A histidine on a helix, with prolines and aromatic residues nearby, marks this site on the target, DNA polymerase zeta subunit 2 from Drosophila melanogaster.

Target sequence: MQAEIKADIIVEAMEVLVNHILYVRGIYPSHIFKMKRMYNSPIYVSIFPPLNNYLAGVLKSAQELLRRRELQCLELIVYQKENEKLESYKMQLETQRSGLPAEDHLMEFEQNMRSVIYKISQRLNQAPKLPAGSCQFKVHLHTTQEAFIRFSHDSQYQEFPWLQTQKTESQATGRTVYLLPLARVDDLGLKMDVLIVN

Starting 87-residue minibinder: MSKLEKKIEKGLKDGEKLVKKAEEKGMTEEDIDLFKDIANFLWDKIQELKKIDPKKAKEYENQFLPIVKAYFAYLQQWEKEEAEKNQ

Folding the sequences together gives this model.
Amino acid sequence: MQAEIKADIIVEAMEVLVNHILYVRGIYPSHIFKMKRMYNSPIYVSIFPPLNNYLAGVLKSAQELLRRRELQCLELIVYQKENEKLESYKMQLETQRSGLPAEDHLMEFEQNMRSVIYKISQRLNQAPKLPAGSCQFKVHLHTTQEAFIRFSHDSQYQEFPWLQTQKTESQATGRTVYLLPLARVDDLGLKMDVLIVN
Amino acid sequence: MSKLEKKIEKGLKDGEKLVKKAEEKGMTEEDIDLFKDIANFLWDKIQELKKIDPKKAKEYENQFLPIVKAYFAYLQQWEKEEAEKNQ
């Protein structure tokens, strides 16, 4: 298996899952999403260019980090004014020894992705609703320190606002944090959890 | 003020009018489609300006994004109300 091909498959799955979370949680109006078929399943993708431009930049960075085995986690953070975190979705990459699924396992992979998308929908539809019209999101890519230093020396400033190290401190706010397992995509070594702040 | 800047400022003003209409009179599908067109146009022109004058383009982004946020808040409420009518 080639690292470039595996990275492409992982980034494609991340794109689908990020769009799906944004759609299901209502962070953006449903009118900016269009239904598409992927993994033999209906999915929703944004047709709003500012969002798509942001996600393309994030995913390009994620792809480069994956090719170098420097990506540890993609975190989608939902917050309110003044950076008050409401919840975050962590797509963690687990160590794998095997490469891509064999060609005769492609149907199993598609079924797994379809199941993951369904489970996310089910669990998020039962979660407390977000405040209407006041929620924003951002993506953090948690990288090795080596990768962070390399990107931070790029003279293009704010091009990579999503890059983080694992040493980014979370502040204890006295609020309750719940960890909810959402899904696993074993073929890709992805584990997804949501952290909800009360 | 350049021709590009004038187009951006007109688009911003048109977007603000749609936000005000949404607030006072509600929305139609035609209004929503029009806002999408204005937002796409504004985004394209601001990115075009960014190649020439990044500082001014950032100033316009800071005006553009709040307009979109406001309109999307009204749109999300409208979508909720329309879903209730279809029960």
């Amino acid at each position: 298996m080639q690292a470039e091909i595996k990275a492409d498959i992982i980034v494609e799955a991340m794109e689908v899952l990020v769009n799906h979370i944004l759609y299901v949680r209502g962070i953006y109006p449903s009118h900016i999403f269009k239904m598409k078929r992927m993994y033999n399943s209906p999915i929703y993708v944004s047709i709003f260019p500012p969002l798509n431009n942001y996600l393309a930049g994030v995913l390009k960075s994620a792809q480069e980090l994956l090719r170098r085995r420097e990506l540890q986690c993609l975190e989608l953070i939902v917050y309110q004014k003044e950076n008050e975190k409401l919840e975050s979705y962590k797509m963690q990459l687990e160590t794998q020894r095997s490469g891509l699924p064999a060609e005769d396992h492609l149907m199993e992979f598609e079924q797994n992705m379809r199941s993951v998308i369904y489970k996310i929908s089910q669990r998020l539809n039962q979660a407390p609703k977000l405040p209407a019209g006041s929620c924003q999101f951002k993506v953090h890519l948690h990288t090795t320190q080596e990768a962070f230093i390399r990107f931070s020396h790029d003279s293009q400033y704010q091009e990579f606002p999503w890059l983080q190290t694992q040493k980014t401190e979370s502040q204890a706010t006295g609020r309750t944090v719940y960890l909810l397992p959402l899904a696993r995509v074993d073929d890709l070594g992805l584990k997804m959890d949501v952290l909800i702040v009360n | 003020m350049s021709k590009l800047e004038k187009k951006i400022e007109k688009g911003l003003k048109d977007g603000e009018k749609l936000v005000k209409k949404a607030e006072e009179k509600g929305m139609t599908e035609e209004d929503i489609d029009l806002f999408k067109d204005i937002a796409n146009f504004l985004w394209d022109k601001i990115q075009e300006l960014k190649k020439i004058d990044p500082k001014k383009a950032k100033e316009y982004e800071n005006q553009f994004l709040p307009i979109v946020k406001a309109y999307f808040a009204y749109l999300q409420q409208w979508e909720k109300e329309e879903a209730e009518k279809n029960q």

That histidine is target H31, and the binder meets it with helices 2 and 3. All structures and binding outcomes here are computed, not measured.

## N40K/W78Y

Binder N40 rests on target P49, and binder W78 on target H31. Is N40K/W78Y beneficial, detrimental or neutral?

Beneficial, by prediction, and it becomes the baseline. K40 only grazes target P49, while Y78 stays against target H31, where binder E29 now packs too. The smaller ring may leave more room around the histidine, but neither mutation is tested alone.

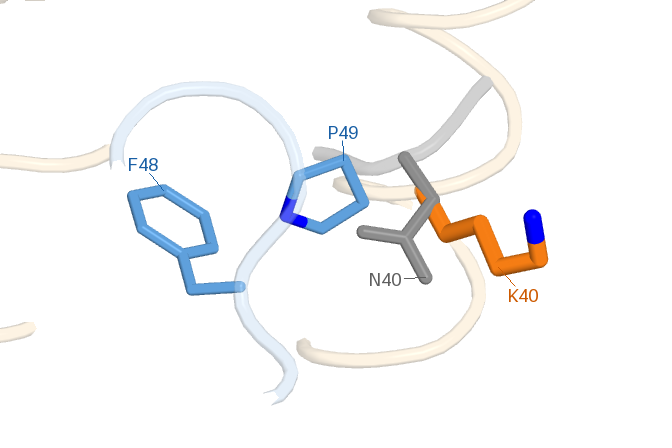
N40K beside target F48 and P49, with the old side chain gray, the new one orange and target residues blue. Dashes in these pictures mark polar contacts in a single prediction; only those that persist from model to model count as bonds in the text.

## K36L/Q76F

Binder K36 hydrogen-bonds to the target backbone at H31, and binder Q76 does so at G26, I27 and G133. Does K36L/Q76F improve on the baseline?

Yes, predicted affinity is better, and both mutations are kept. L36 brushes target H31 and I32, while F76 lies against target Y28, P29 and G133. Nonpolar contact may make up for the lost bonds, though the credit belongs to the pair.

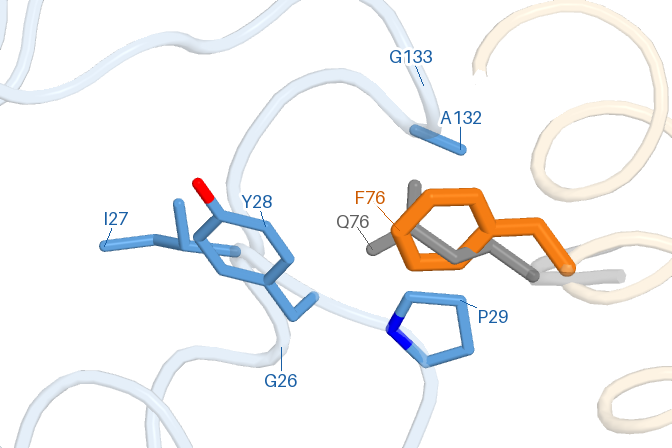
Q76F beside target Y28, P29 and G133.

## I32A/A70K/F76W

Binder I32 touches target H31, binder A70 has no steady partner, and binder F76 covers target Y28, P29 and G133. What affinity change is expected from I32A/A70K/F76W?

A decrease, so the baseline stays. W76 additionally reaches target I27 and A132, but A32 nearly loses target H31. Thinner packing on the histidine is a plausible cause.

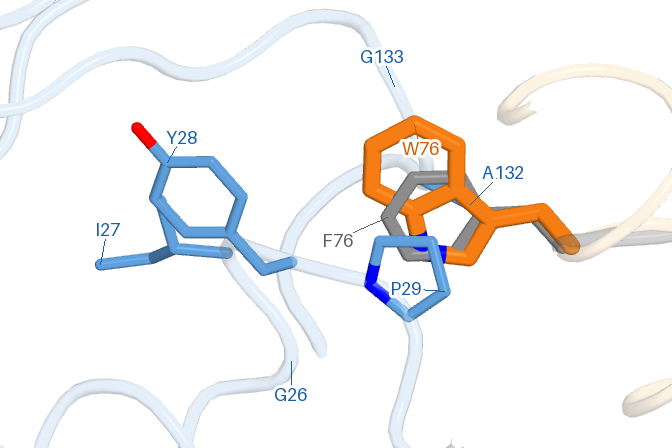
F76W beside target I27, Y28, P29, A132 and G133.

## I32V/A39V

Binder I32 leans on target H31, and binder A39 scarcely reaches target F48. What does I32V/A39V do to binding?

Nothing notable is predicted, and the baseline holds. V32 keeps the histidine contact and V39 settles against target F48, without evident gain.

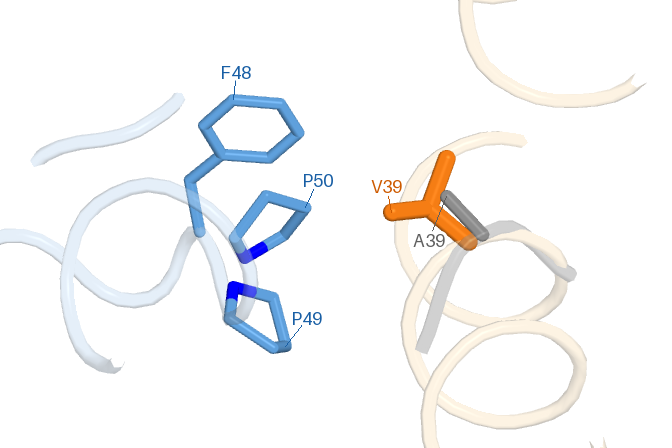
A39V beside target F48, P49 and P50.

## K40E/F64L

Binder K40 and F64 sit against target P49 and P50, respectively. Is K40E/F64L helpful, harmful or neutral?

Neutral in the model, and it is set aside. E40 still meets target P49, while L64 has no steady contact. Neither the positive charge nor the ring seems essential.

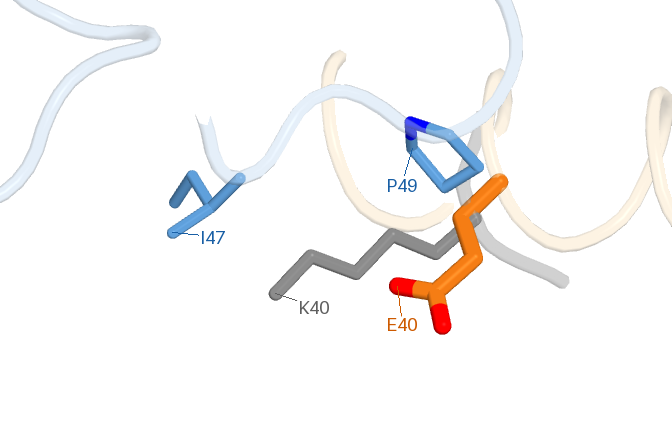
K40E beside target I47 and P49.

## M1P/L65M

Neither binder M1, in a loop, nor L65, on helix 3, steadily touches the target. Does M1P/L65M raise affinity?

No, predicted affinity is about equal, and the baseline stays. Both new residues also lack steady contacts, which probably explains the tie.

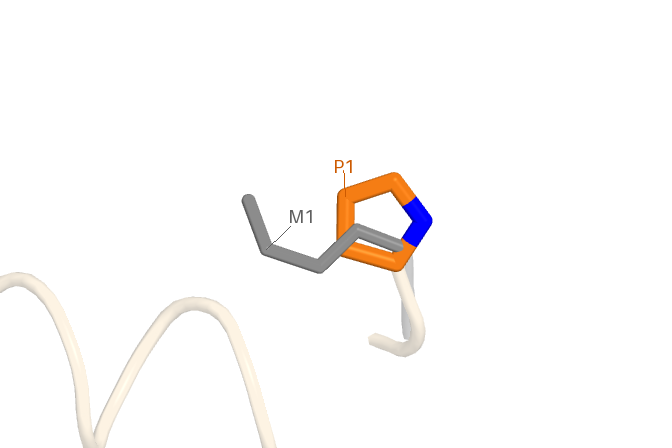
M1P, with no target residue close enough to draw.

## A39V/L65M/P66S

Binder A39 grazes target F48, while binder L65 and P66 have no lasting partners. How is affinity expected to change with A39V/L65M/P66S?

It increases slightly, making this the baseline. V39 presses on target F48, and M65 reaches target W162. Covering these aromatic residues may help, but A39V and L65M each appeared in a neutral design, so P66S or the combination may matter.

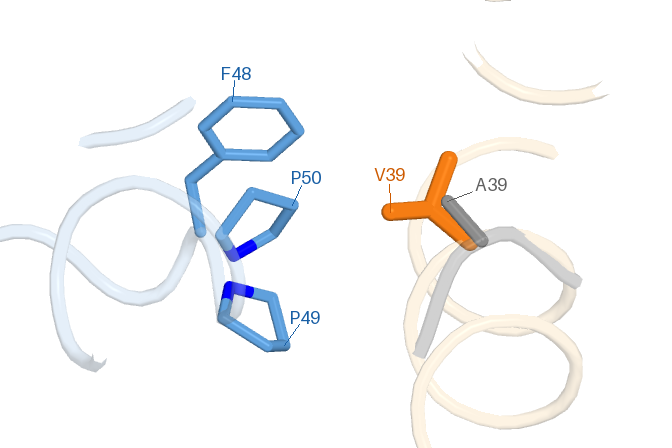
A39V beside target F48, P49 and P50.

## K69V/F76Y/E79L

Binder K69 has no steady contact, and binder F76 covers target Y28, P29, A132 and G133. Binder E79 hydrogen-bonds to the backbone and side chains of target S30 and H31. What follows from K69V/F76Y/E79L?

A predicted decline, so it is dropped. V69 remains unengaged, and Y76 bonds to the backbone of target I27. L79 touches target P29 and H31, but its side chain cannot hydrogen-bond. Losing that polar network is the likeliest cause, though it is not isolated.

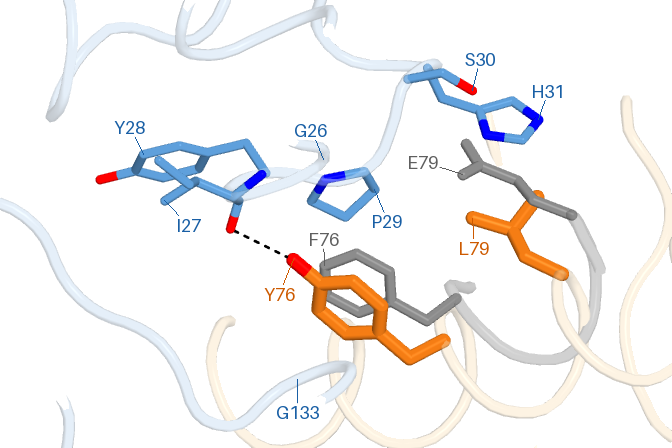
F76Y/E79L beside target I27, P29, S30 and H31.

## F76W/Y78W

Binder F76 spans the target loops around P29 and G133, and binder Y78 flanks target H31. Does F76W/Y78W count as beneficial, detrimental or neutral?

Neutral, as modelled, leaving the baseline in place. W76 adds target G26 and I27, and W78 keeps the histidine. Larger rings appear tolerated, suggesting that F76W was not the main problem in I32A/A70K/F76W.

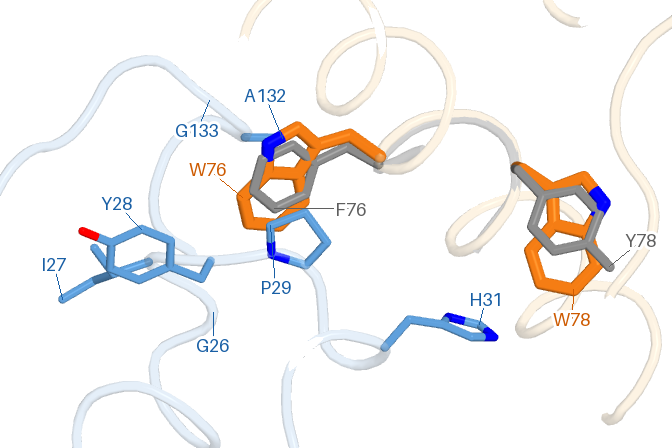
F76W/Y78W beside target G26, I27, P29 and H31.

## E61V/V68L

Binder E61 skims target P161, and binder V68 sits on target F48. Does E61V/V68L bind better than the baseline?

No, predicted affinity is poorer, and it is discarded. V61 skims target E159, while L68 touches target F48 and W162. Leucine may crowd this spot, but the contacts do not clearly explain the loss.

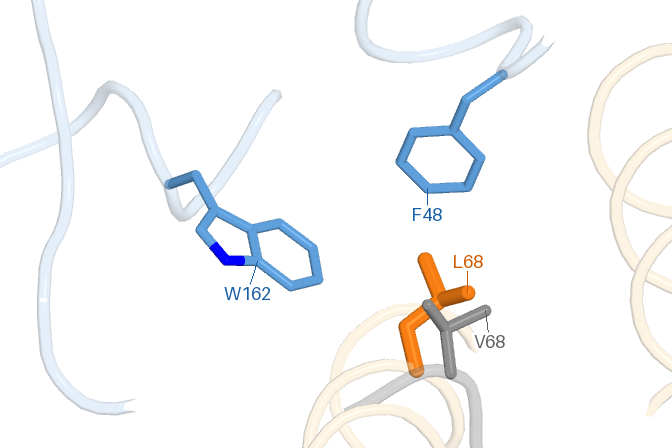
V68L beside target F48 and W162.

## M65W/K69N

Binder M65 meets target W162, while binder K69 has no regular partner. What shift in affinity is expected from M65W/K69N?

None to speak of, so the baseline stands. W65 lies on target F48 and P50 instead, and N69 stays unengaged. One nonpolar contact seems to substitute for another.

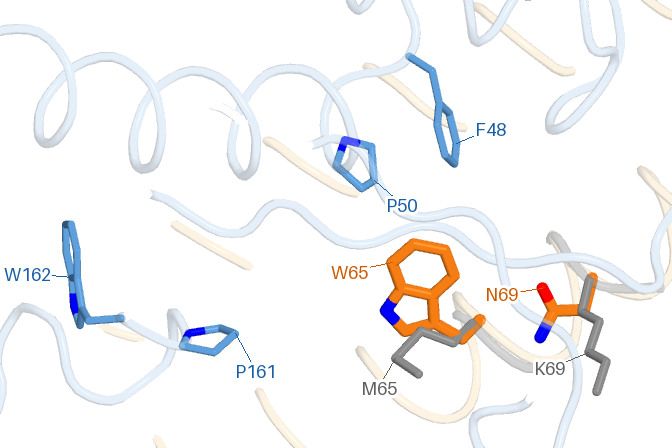
M65W/K69N with target F48, P50 and W162.

## M65F/F76Q

Binder M65 touches target W162, and binder F76 covers target Y28, P29, A132 and G133. What is the consequence of M65F/F76Q for binding?

Essentially none is predicted, and neither mutation is kept. F65 contacts target P50, P161 and W162. Q76 touches target P29 and bonds to the target backbone at G26, perhaps offsetting the lost ring.

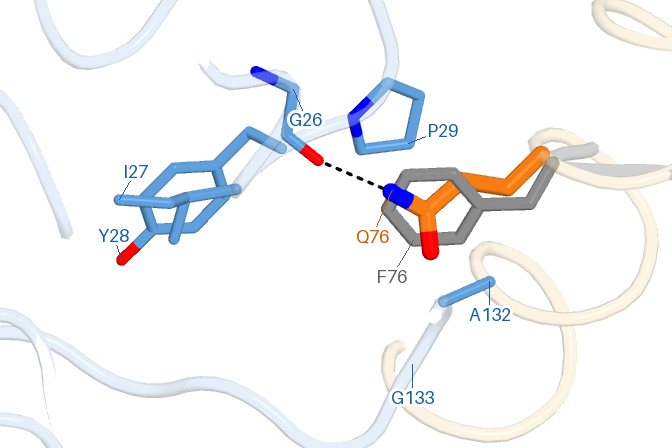
F76Q beside target G26, P29 and G133.

## L36M/K69I

Binder L36 only brushes target H31, I32 and I47, and binder K69 has no steady contact. Is L36M/K69I favorable, unfavorable or neutral?

The prediction is neutral, and the baseline remains. M36 fits against target I32, I47 and F48, while I69 finds no partner. Closer packing here apparently adds little.

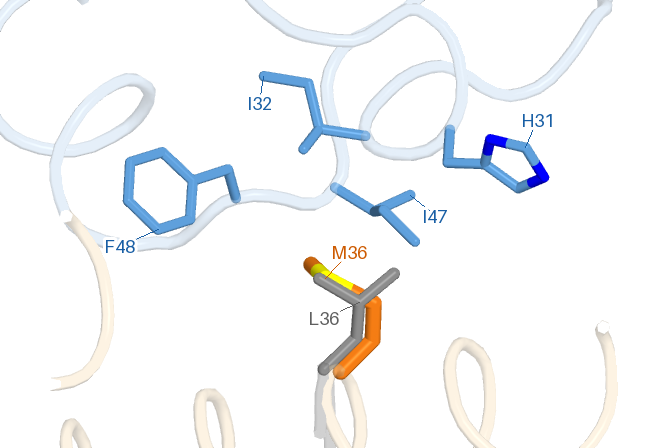
L36M beside target I32, I47 and F48.

## W43L/E79S

Binder W43 covers target P49, P50 and N53, and binder E79 bonds to target S30 and H31. Does W43L/E79S strengthen binding?

No, computed affinity is poorer, so the baseline is retained. L43 keeps the prolines but loses target N53, and S79 hardly reaches target S30 and H31. Binder E29 also loses the histidine. Serine is probably too short for glutamate's bonds, though removing tryptophan may cost something too.

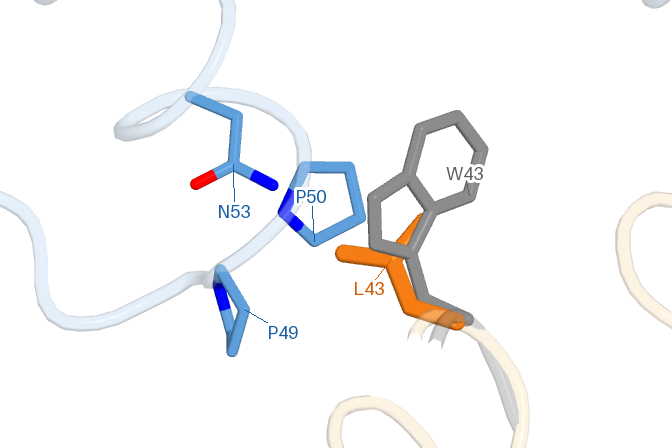
W43L beside target P49, P50 and N53, with the old binder laid onto the new pose.

## E61Q/F76Q

Binder E61 lightly touches target P161, and binder F76 spans the target loops around P29 and G133. What affinity change is predicted for E61Q/F76Q?

Hardly any, and the baseline continues. Q61 has no steady contact, and Q76 again bonds to the backbone of target G26. Glutamine seems a workable alternative, so the gain from K36L/Q76F cannot simply be assigned to phenylalanine.

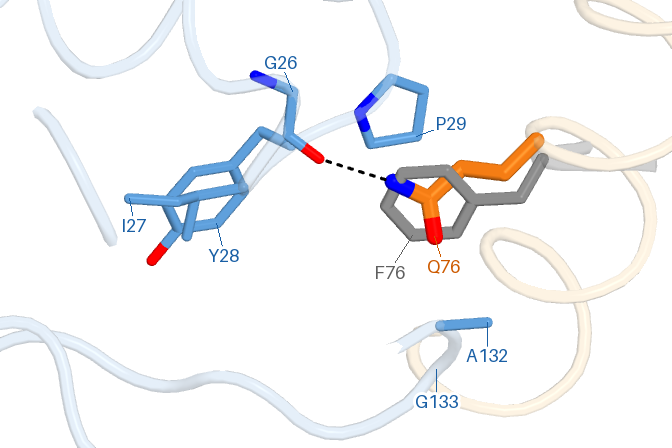
F76Q beside target G26, Y28 and P29.

## M1P/F64L

Binder M1 has no lasting contact, while binder F64 rests on target P50. What effect does M1P/F64L have on binding?

None of note in the model, so it is not carried forward. Neither new residue steadily touches the target. Binder V39 now reaches target P50, possibly compensating.

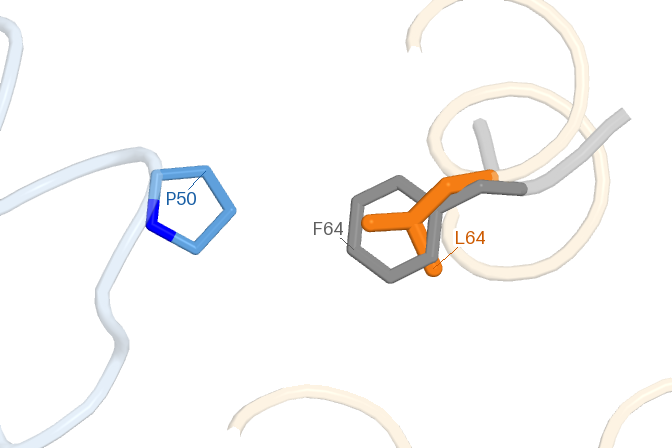
F64L beside target P50.

## F64L/Y78L

Binder F64 and Y78 lie against target P50 and H31, respectively. Is F64L/Y78L beneficial, detrimental or neutral?

Neutral by prediction, and the baseline is unchanged. L64 loses the proline and L78 only grazes the histidine, suggesting that both rings are dispensable.

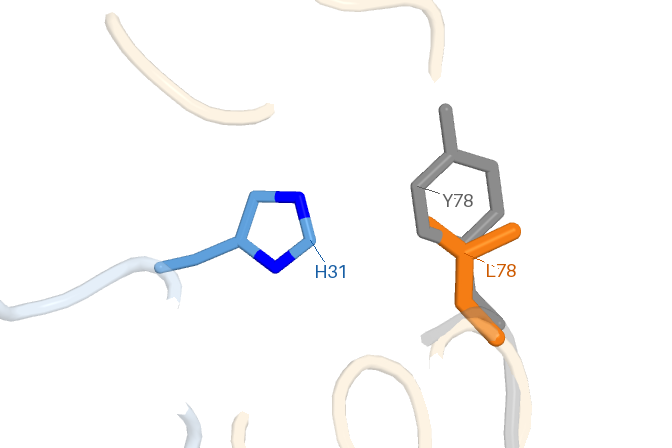
Y78L beside target H31.

## What does this target want from a binder?

The best design carries K36L/A39V/N40K/L65M/P66S/Q76F/W78Y. It is predicted to bind far better than the start, with a confidently modelled interface.

Its sequence: MSKLEKKIEKGLKDGEKLVKKAEEKGMTEEDIDLFLDIVKFLWDKIQELKKIDPKKAKEYENQFMSIVKAYFAYLFQYEKEEAEKNQ

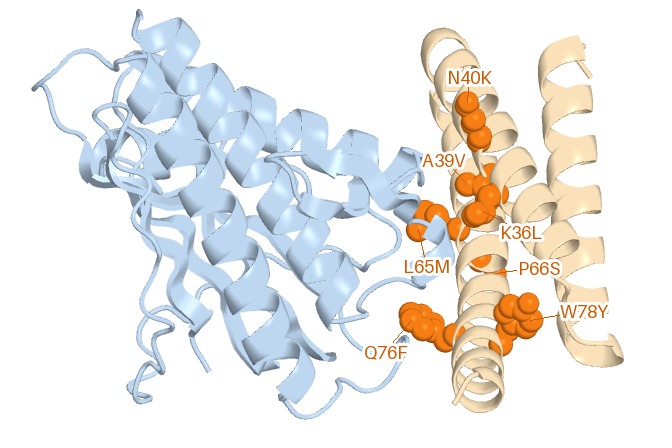
The final complex, with the target pale blue, the binder pale orange and side chains that differ from the start as orange spheres.

The predictions favor surrounding target H31. Binder E79 supplies hydrogen bonds to it and to target S30, supported by binder E29 and nonpolar packing from binder I32 and L75. They also favor hydrophobic cover over target F48, P49 and P50, provided by valines at binder positions 39 and 68 and rings at 43 and 72. Binder E29, F72 and L75 are never varied, so their roles rest on contacts alone.

Binder position 76 accepts phenylalanine, tryptophan or glutamine, position 36 takes leucine or methionine, and positions 40, 64, 65 and 78 are permissive. The mutations to avoid appear to be leucine or serine at 79, alanine at 32, and leucine at 43 or 68, although each was seen only alongside other changes. Extra contact alone does not reliably improve predicted binding.